# Antibody swaps against the ATP-cone domain of NrdR

A surface that mixes charged and nonpolar side chains poses two problems at once. A binder has to cover the greasy parts closely, and it has to offer partners to the charges that it pulls out of water. The site considered here, a largely helical face on the ATP-cone domain of the transcriptional repressor NrdR from Prochlorococcus marinus, had this mixed character. All structures and outcomes below came from a structural model, so they are plausible predictions that no experiment has checked.

Target sequence: ISVLKKDGSRELFNKDKLVTGISRACEKTTFSREAIIDFVDSIESQIIQDSNKDIKSSQIGELILKGLRKENEVAYIRYASVYRKFNGVKD

Starting antibody Fv: VH: QVQLQQSGAELMKPGASVKISCKSTGYTFTDYYMEWIKQRPGHGLEWIGEIDPEDGETNYNEKFKGKATFTADTSSNTAYMQLSSLTFEDSAVYYCARESDFFDSLNLDYWGQGTSVTVSS VL: DIVMTQSPSSLSASLGGRVTITCKASQDIYNAVGWYQHRPGKGPRLLIHYSSNLHPGIPSRFSGGGSGRDYSFNISNLEPEDIATYYCLQGLPPGTFGGGTKLEIK

Co-folded model of the target and the binder:
Amino acid sequence: ISVLKKDGSRELFNKDKLVTGISRACEKTTFSREAIIDFVDSIESQIIQDSNKDIKSSQIGELILKGLRKENEVAYIRYASVYRKFNGVKD
Amino acid sequence: QVQLQQSGAELMKPGASVKISCKSTGYTFTDYYMEWIKQRPGHGLEWIGEIDPEDGETNYNEKFKGKATFTADTSSNTAYMQLSSLTFEDSAVYYCARESDFFDSLNLDYWGQGTSVTVSS
Amino acid sequence: DIVMTQSPSSLSASLGGRVTITCKASQDIYNAVGWYQHRPGKGPRLLIHYSSNLHPGIPSRFSGGGSGRDYSFNISNLEPEDIATYYCLQGLPPGTFGGGTKLEIK
Repeated sequence: ISVLKKDGSRELFNKDKLVTGISRACEKTTFSREAIIDFVDSIESQIIQDSNKDIKSSQIGELILKGLRKENEVAYIRYASVYRKFNGVKD
Repeated sequence: QVQLQQSGAELMKPGASVKISCKSTGYTFTDYYMEWIKQRPGHGLEWIGEIDPEDGETNYNEKFKGKATFTADTSSNTAYMQLSSLTFEDSAVYYCARESDFFDSLNLDYWGQGTSVTVSS
Repeated sequence: DIVMTQSPSSLSASLGGRVTITCKASQDIYNAVGWYQHRPGKGPRLLIHYSSNLHPGIPSRFSGGGSGRDYSFNISNLEPEDIATYYCLQGLPPGTFGGGTKLEIK
């Protein structure tokens, strides 16, 4: 599965990057690494189930935000702050 | 091209403080976290912590809380690390390094040349 | 903190040869490991990121791999400029380095 980035470039989907990025953003929360791994697996399953061979990086970001709001509100707030900062700067 | 230029070697006495600078050129300073690394002879490399130059937010390795303090000056594109209450164990070479992407956890693509700090009585 | 056990601490090899360096993490690090070259008097240089990805501009004779807790780094066709100390760095907070491997070439 390829990720289409905002600049038009492509890279292979790598769930390990999601695990590490969410872990870093949510370090000071009750969202454990085990829960993060299960969460990332659910995100991967959603991507695969949709049969979308190309997915935009923004679509992955929105899936993470939507899912985090449901799973852990503090984790959602922390991840959203970091996510908007880097997308806002690069936009 | 991307360059991180650090300040020169420092000879210090125990109990003093020292401030090391890391001047960035060739990229947008506020777009990237700045990392700080300690190299003590015989002890390899240790991650000290990081600063977001955009808003000044810092994260410290617990081992270095109270020892290291990071600041950043966006007008000069310069990051700083202050080491306080120096002891002989603070004698080391200190590096700044740029993290390529927050979500590429600790992928340090450019490094400064290092700053030697020697603490002696 | 995640302990990165790097082996060997030093090694000696011939020009044109091949070496392998390993890092074992005290827990799963999900490929969040980079490999760095440190020549004396210079800042370290990123070679490999996320276990196996060659950093742009780095010769393909450098490679990496592994998963879970076990990671490896290889240099083939050794050249004189490869004399350096090599480190792994795991990127889960707080980031930690392996103990380093000093490479000598005869």

Numbering runs sequentially along each chain and follows no antibody scheme. Binder residues are marked HC (heavy chain) or LC (light chain), and unmarked residues belong to the target.

In the starting model, HC Phe102 and HC Phe103 of CDR-H3 lay over a patch around Val82 and Phe86, with HC Tyr33 alongside. HC Glu35, HC Glu50 and HC Glu99 formed salt bridges with Arg24, while HC Asp52 paired with Lys85 and HC Asp104 with Lys17. The light chain covered the helix bearing Asp16, Val19 and Thr20. Each trial was built on the running best and compared with it, beginning with this design.

## CDR-H3 and its neighbours

Trial 1 combined HC L106Y + LC Y50I, and the predicted effect was negative. LC Tyr50, in CDR-L2, had rested against Lys17 and hydrogen-bonded to Thr20, while HC Leu106 only grazed Arg24. The variant could not be placed reliably on the target, so its new contacts were unknown. Isoleucine cannot make that hydrogen bond, and tyrosine may have crowded the CDR-H3 loop, but the two effects could not be separated.

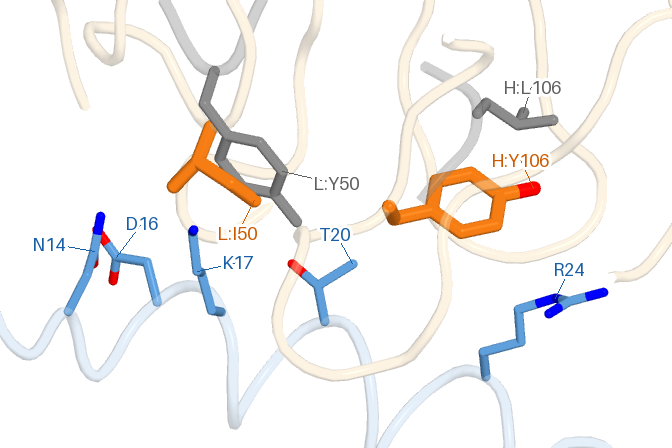
LC Y50I + HC L106Y are shown near Lys17, Thr20 and Arg24, with old side chains in gray, new ones in orange and target residues in blue. Only one of the repeated predictions is pictured each time, with dashes for its possible hydrogen bonds; the description keeps to bonds found in a majority of the models.

In trial 2, HC Y33L + HC F102A had a negative predicted effect. HC Tyr33, in CDR-H1, had leaned on Phe86. HC Phe102 had covered Arg24, Ala25, Val82 and Phe86, and its backbone hydrogen-bonded to Arg24. No dependable binding arrangement emerged, plausibly because leucine and alanine offered too little surface to replace the rings around Phe86.

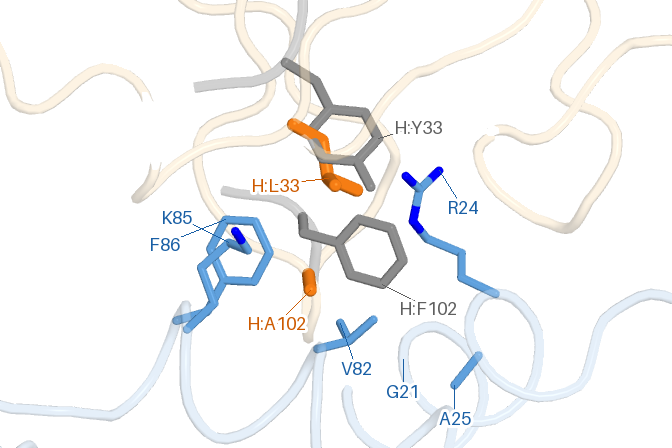
HC F102A + HC Y33L are shown with Arg24, Ala25, Val82 and Phe86.

Trial 3 made the swaps HC D52Y + HC F102G + HC F103E + LC L92F, with a negative predicted effect. They removed the CDR-H2 salt bridge to Lys85, the HC Phe102 ring and the HC Phe103 ring that had lain against Gly21, Tyr79, Val82 and Phe86. They also enlarged the CDR-L3 residue touching Thr20. The model settled on no clear pose. Burying a glutamate on a nonpolar patch is generally costly, though it was only one of several possible causes.

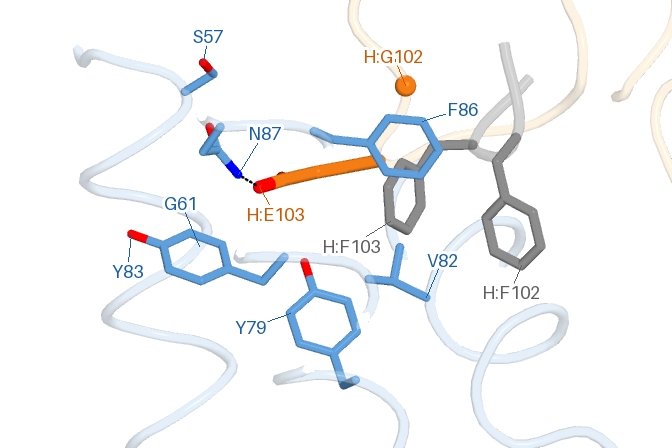
HC F103E + HC F102G are shown with Tyr79, Val82, Tyr83 and Phe86.

For HC D31G + HC S105D, in trial 4, the predicted effect was negative. HC Asp31 had merely brushed Phe86, and HC Ser105 had been just within reach of Thr20 and Arg24. The variant's placement was uncertain, and such light contacts did not explain why. One possibility is that another carboxylate near the acids already surrounding Arg24 disturbed the loop.

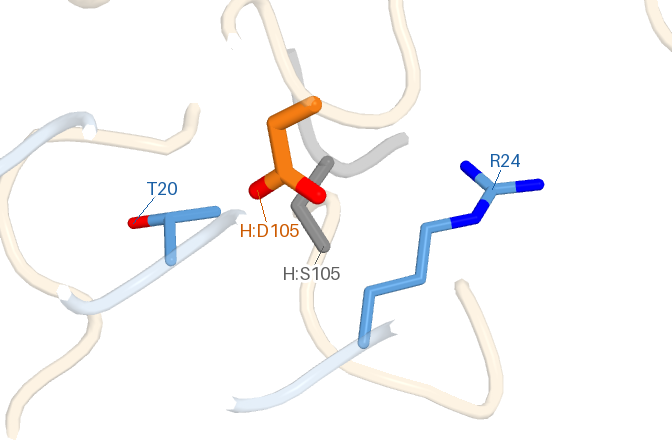
HC S105D is shown beside Thr20 and Arg24.

Trial 5 introduced HC D31F + HC E54W + HC F103T + HC D104W. Its predicted effect was negative. The first two swaps put large rings at positions that had only skimmed Phe86 and Lys85, while the others gave up the HC Phe103 ring and the salt bridge to Lys17. With no trustworthy complex to inspect, the tentative lesson was that aromatic bulk added elsewhere did not replace a well-seated ring.

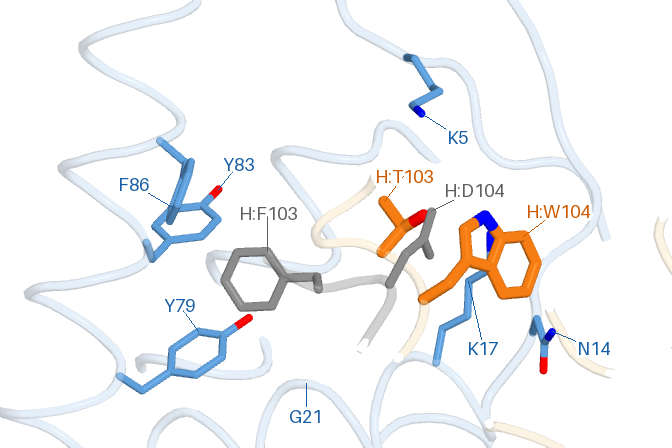
HC F103T + HC D104W, overlaid on the earlier design's pose, are shown with Lys17, Gly21, Tyr79 and Phe86.

HC D31E + HC Y33A + HC F102Y + LC P93R followed in trial 6, and the predicted effect was negative. Beyond lengthening a peripheral acid, these swaps took a ring away from Phe86 and added a hydroxyl at the nonpolar patch. They also replaced the CDR-L3 proline that had sat against Arg24 and Glu27. An arginine there might reach Glu27 but could be repelled by Arg24, and the modelled pose was too doubtful to tell.

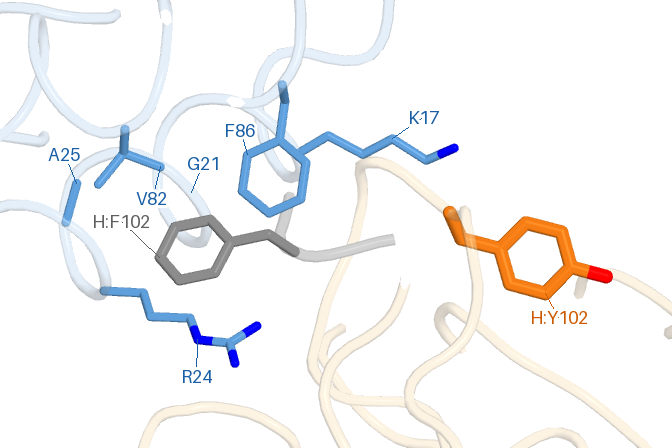
HC F102Y, overlaid on the earlier design's pose, is shown with Arg24, Ala25, Val82 and Phe86.

## CDR-L1 and the heavy-chain loops around Lys85

Trial 7, HC F102E + LC Q27Y + LC Y30L + LC N31K, gave a negative predicted effect. In CDR-L1, LC Tyr30 had spanned Asp16, Val19, Arg33 and Ile37, LC Asn31 had hydrogen-bonded to Asp16, and LC Gln27 had grazed Arg33. The variant found no convincing position on the target. Losing a broadly contacting ring from each chain, one of them to a charged residue, was a plausible reason.

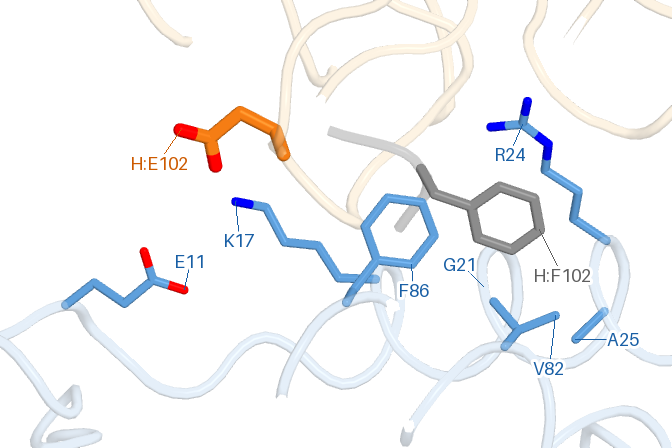
HC F102E, overlaid on the earlier design's pose, is shown with Arg24, Ala25, Val82 and Phe86.

Trial 8 paired HC D55K + LC Y30F, and the predicted effect was positive. HC Asp55, in CDR-H2, had made no lasting contact, whereas the longer lysine reached Ser81 and hydrogen-bonded to it. LC Phe30 stayed against Asp16, Val19 and Ile37, a partly nonpolar surface suited to a plain ring, but lost touch with Arg33. The backbone of HC Thr30 also gained a hydrogen bond to Lys85. This trial could not divide the credit, and both swaps entered the running best.

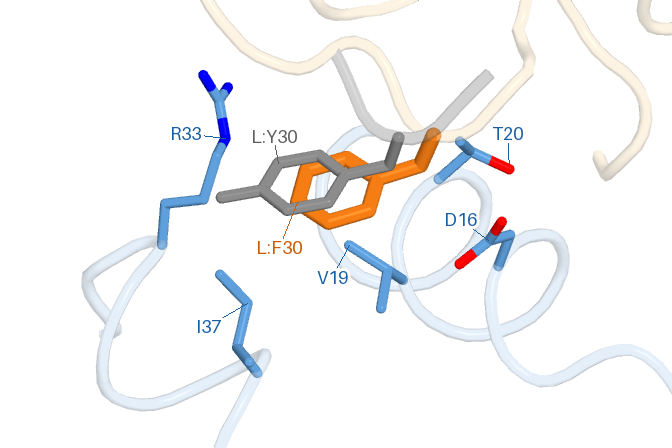
LC Y30F is shown with Asp16, Val19, Arg33 and Ile37.

Trial 9 tested HC Y33A alone. The predicted effect was strongly negative. Reducing the tyrosine to alanine removed its ring from Phe86, and the model could no longer place the antibody with any certainty. As the only swap, it showed that this side chain mattered despite its modest footprint. The ring probably helped enclose Phe86 and may also have braced the neighbouring loops.

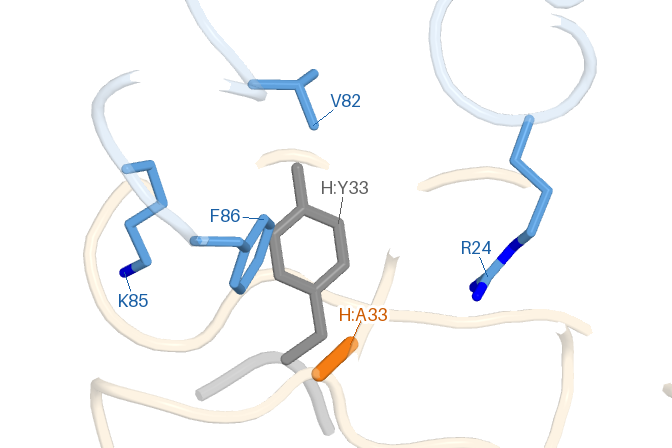
HC Y33A is shown with Val82, Lys85 and Phe86.

A strongly negative predicted effect came from trial 10, HC D52R + LC F30R + LC N31R + LC P93N. HC Asp52 had lain against Lys85 and formed a salt bridge with it, so arginine reversed a matched charge. The light-chain swaps removed the ring over Val19 and Ile37, the asparagine bonded to Asp16 and the proline beside Arg24 and Glu27. No reliable pose remained. So much added positive charge may have been a poor match for a site rich in lysine and arginine.

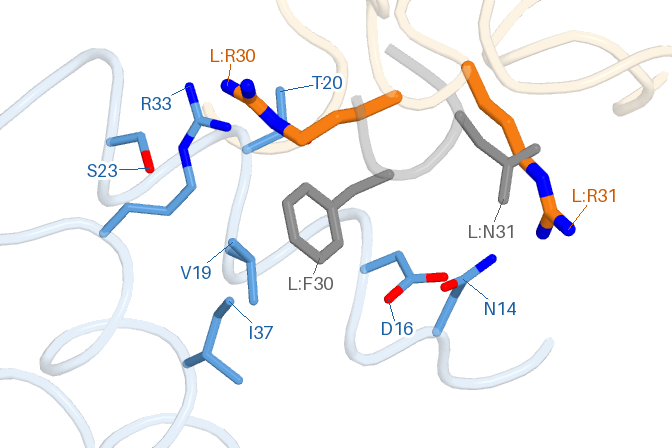
LC F30R + LC N31R are shown with Asp16, Val19, Arg33 and Ile37.

Trial 11 used HC Y33T + HC D52E, for which the predicted effect was strongly negative. Threonine lacked the ring that had met Phe86, while glutamate kept the charge facing Lys85 on a longer side chain. The complex was again poorly defined. Given trial 9, losing the ring could have been enough, so this result said little about glutamate itself.

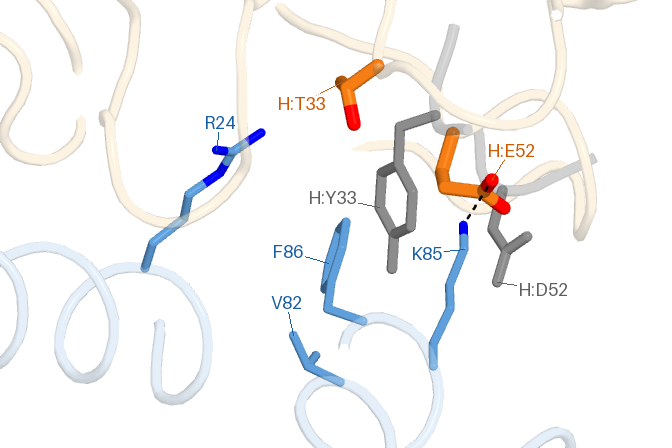
HC Y33T + HC D52E are shown with Lys85 and Phe86.

The single swap in trial 12 was LC N31T, and its predicted effect was positive. Where asparagine had hydrogen-bonded to Asp16, threonine rested against that residue and bonded to Asn14 instead. Its compact side chain, with both a hydroxyl and a methyl group, seemed to suit this polar edge. LC Phe30 gained contact with Thr20, although the HC Lys55 bond to Ser81 lapsed, as did the contacts of LC Ala32 with Thr20 and LC Tyr50 with Asp16. The swap was carried into the running best.

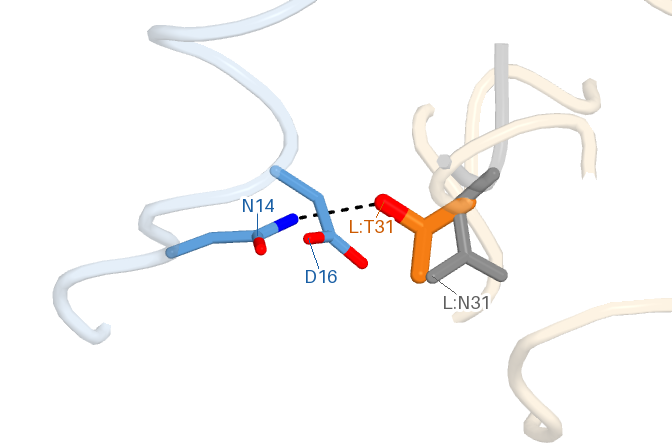
LC N31T is shown beside Asn14 and Asp16.

## The Phe86 patch and the Asp16 edge

With HC D52Y + HC F102K + LC F30S + LC N53D, trial 13 had a strongly negative predicted effect. The swaps gave up the salt bridge to Lys85, put a positive charge where a ring had covered Arg24 and the nonpolar patch, and shrank the residue over Val19 and Ile37. LC Asn53, in CDR-L2, had only brushed Glu11. The variant's position could not be established, and any of the larger losses might have been responsible.

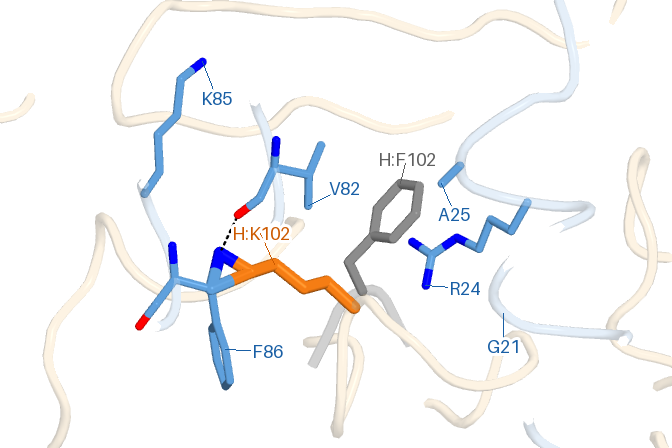
HC F102K is shown with Arg24, Ala25, Val82 and Phe86.

Trial 14 combined HC D31Q + HC Y33A + HC F102Y + LC F30Y, and the predicted effect was strongly negative. Here the new contacts could be read. HC Ala33 scarcely reached Phe86, and HC Gln31 remained peripheral. HC Tyr102 covered the same residues as phenylalanine and hydrogen-bonded to the backbone of Ala25, but its own backbone bond to Arg24 was gone. LC Tyr30 lost Thr20 and LC Thr31 lost Asp16, while HC Asp52 settled against Lys85. Since HC Y33A had been so damaging alone, the other swaps could not be judged.

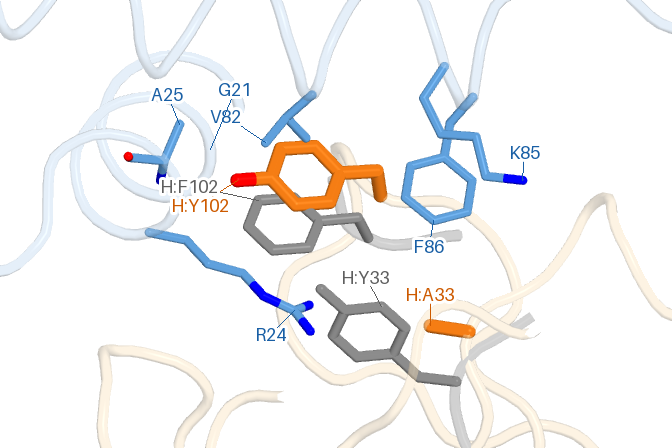
HC F102Y + HC Y33A are shown with Arg24, Ala25, Val82 and Phe86.

Trial 15 made the swap LC F30Y by itself, and the predicted effect was essentially neutral. Tyrosine kept the contacts with Asp16, Val19 and Thr20 but not those with Arg33 and Ile37. Either ring apparently served in this background, which cautioned against crediting the gain in trial 8 to removal of the hydroxyl. The running best kept phenylalanine.

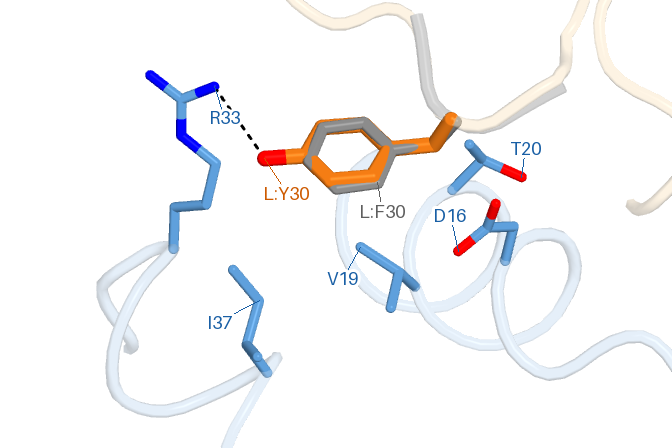
LC F30Y is shown with Asp16, Val19, Thr20, Arg33 and Ile37.

## Charges around the rim and Arg24

In trial 16, the predicted effect of HC T28D + LC T31R was negative. Neither residue at HC position 28, in CDR-H1, held a contact with the target. LC Arg31 kept a hydrogen bond to Asn14 and formed a salt bridge with Asp16. HC Glu35, HC Lys55 and LC Ala32 regained their links to Arg24, Ser81 and Thr20, respectively, while LC Phe30 lost Thr20. These mostly attractive changes did not account for the outcome. An exposed salt bridge may simply have repaid too little of the cost of immobilizing a long side chain.

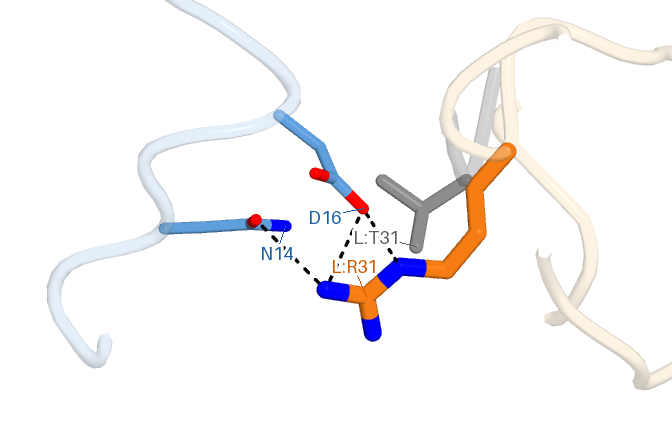
LC T31R is shown beside Asn14 and Asp16.

Trial 17 brought together HC Y33F + HC E50K + HC L106Q + LC Y50R, with a positive predicted effect. HC Phe33 kept a ring against Phe86 and also touched Lys85. HC Lys50, in CDR-H2, traded a salt bridge with Arg24 for one with Glu27, although this left like charges close together. HC Gln106 only grazed Arg24, as leucine had. LC Arg50 gave up the tyrosine's close contact with Lys17 and its bond to Thr20, and just skimmed Asn14 and Lys17.

Elsewhere, HC Glu57 paired with Arg78, HC Asn59 hydrogen-bonded to Glu27, and HC Lys55 recovered Ser81. HC Asp104 lost its salt bridge to Lys17, and LC Phe30 lost Thr20 and Arg33. Wider engagement by CDR-H2 may have outweighed these losses, but no swap was isolated. All four were kept.

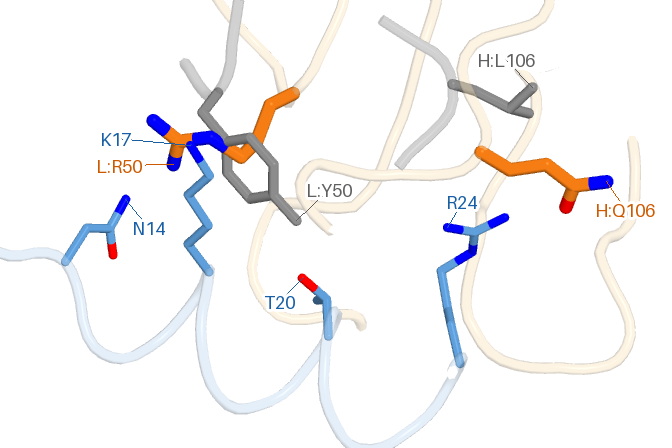
LC Y50R + HC L106Q are shown with Asn14, Lys17, Thr20 and Arg24.

## The resulting interface

The design from trial 17 was the best overall. It was predicted to be far better than the start, and its interface was modelled with confidence. It carried HC Y33F + HC E50K + HC D55K + HC L106Q and LC Y30F + LC N31T + LC Y50R.

Final sequence: VH: QVQLQQSGAELMKPGASVKISCKSTGYTFTDYFMEWIKQRPGHGLEWIGKIDPEKGETNYNEKFKGKATFTADTSSNTAYMQLSSLTFEDSAVYYCARESDFFDSQNLDYWGQGTSVTVSS VL: DIVMTQSPSSLSASLGGRVTITCKASQDIFTAVGWYQHRPGKGPRLLIHRSSNLHPGIPSRFSGGGSGRDYSFNISNLEPEDIATYYCLQGLPPGTFGGGTKLEIK

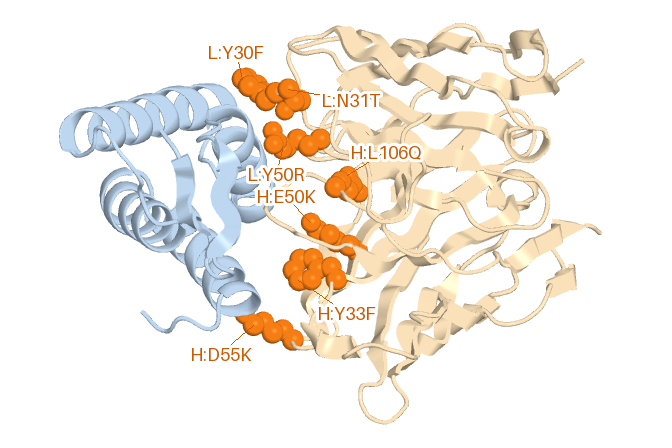
The whole final complex is shown with the target in pale blue, the binder in pale orange and the side chains that differ from the start as orange spheres.

## What the target asks of a binder

The predictions favored aromatic cover for the patch around Val82 and Phe86. The clearest evidence was at HC position 33, where tyrosine and phenylalanine were both accommodated and alanine alone was strongly negative. HC Phe102 and HC Phe103 carried the middle of the interface. Every trial that replaced either was negative, although neither was changed by itself.

Around that patch, the predictions favored a mix of charged and polar partners. In the final model, HC Asp52 and HC Glu54 met Lys85, and HC Glu57 met Arg78. Arg24 was held by HC Glu99 and the CDR-H3 backbone, which apparently allowed HC position 50 to carry a lysine paired with Glu27. HC Lys55 and HC Asn59 added hydrogen bonds to Ser81 and Glu27.

On the light chain, the predictions favored phenylalanine or tyrosine at position 30 over Asp16 and Val19, with LC Ala32, LC Leu92 and LC Pro93 supplying nonpolar contacts from Thr20 to Glu27. Threonine was preferred to asparagine at LC position 31, though it was not among the final model's main contacts. The changes to avoid, as far as the combined swaps could show, were small or charged residues in place of the central rings, loss of the acid at HC position 52, and long basic side chains at LC position 31, even when they reached Asp16.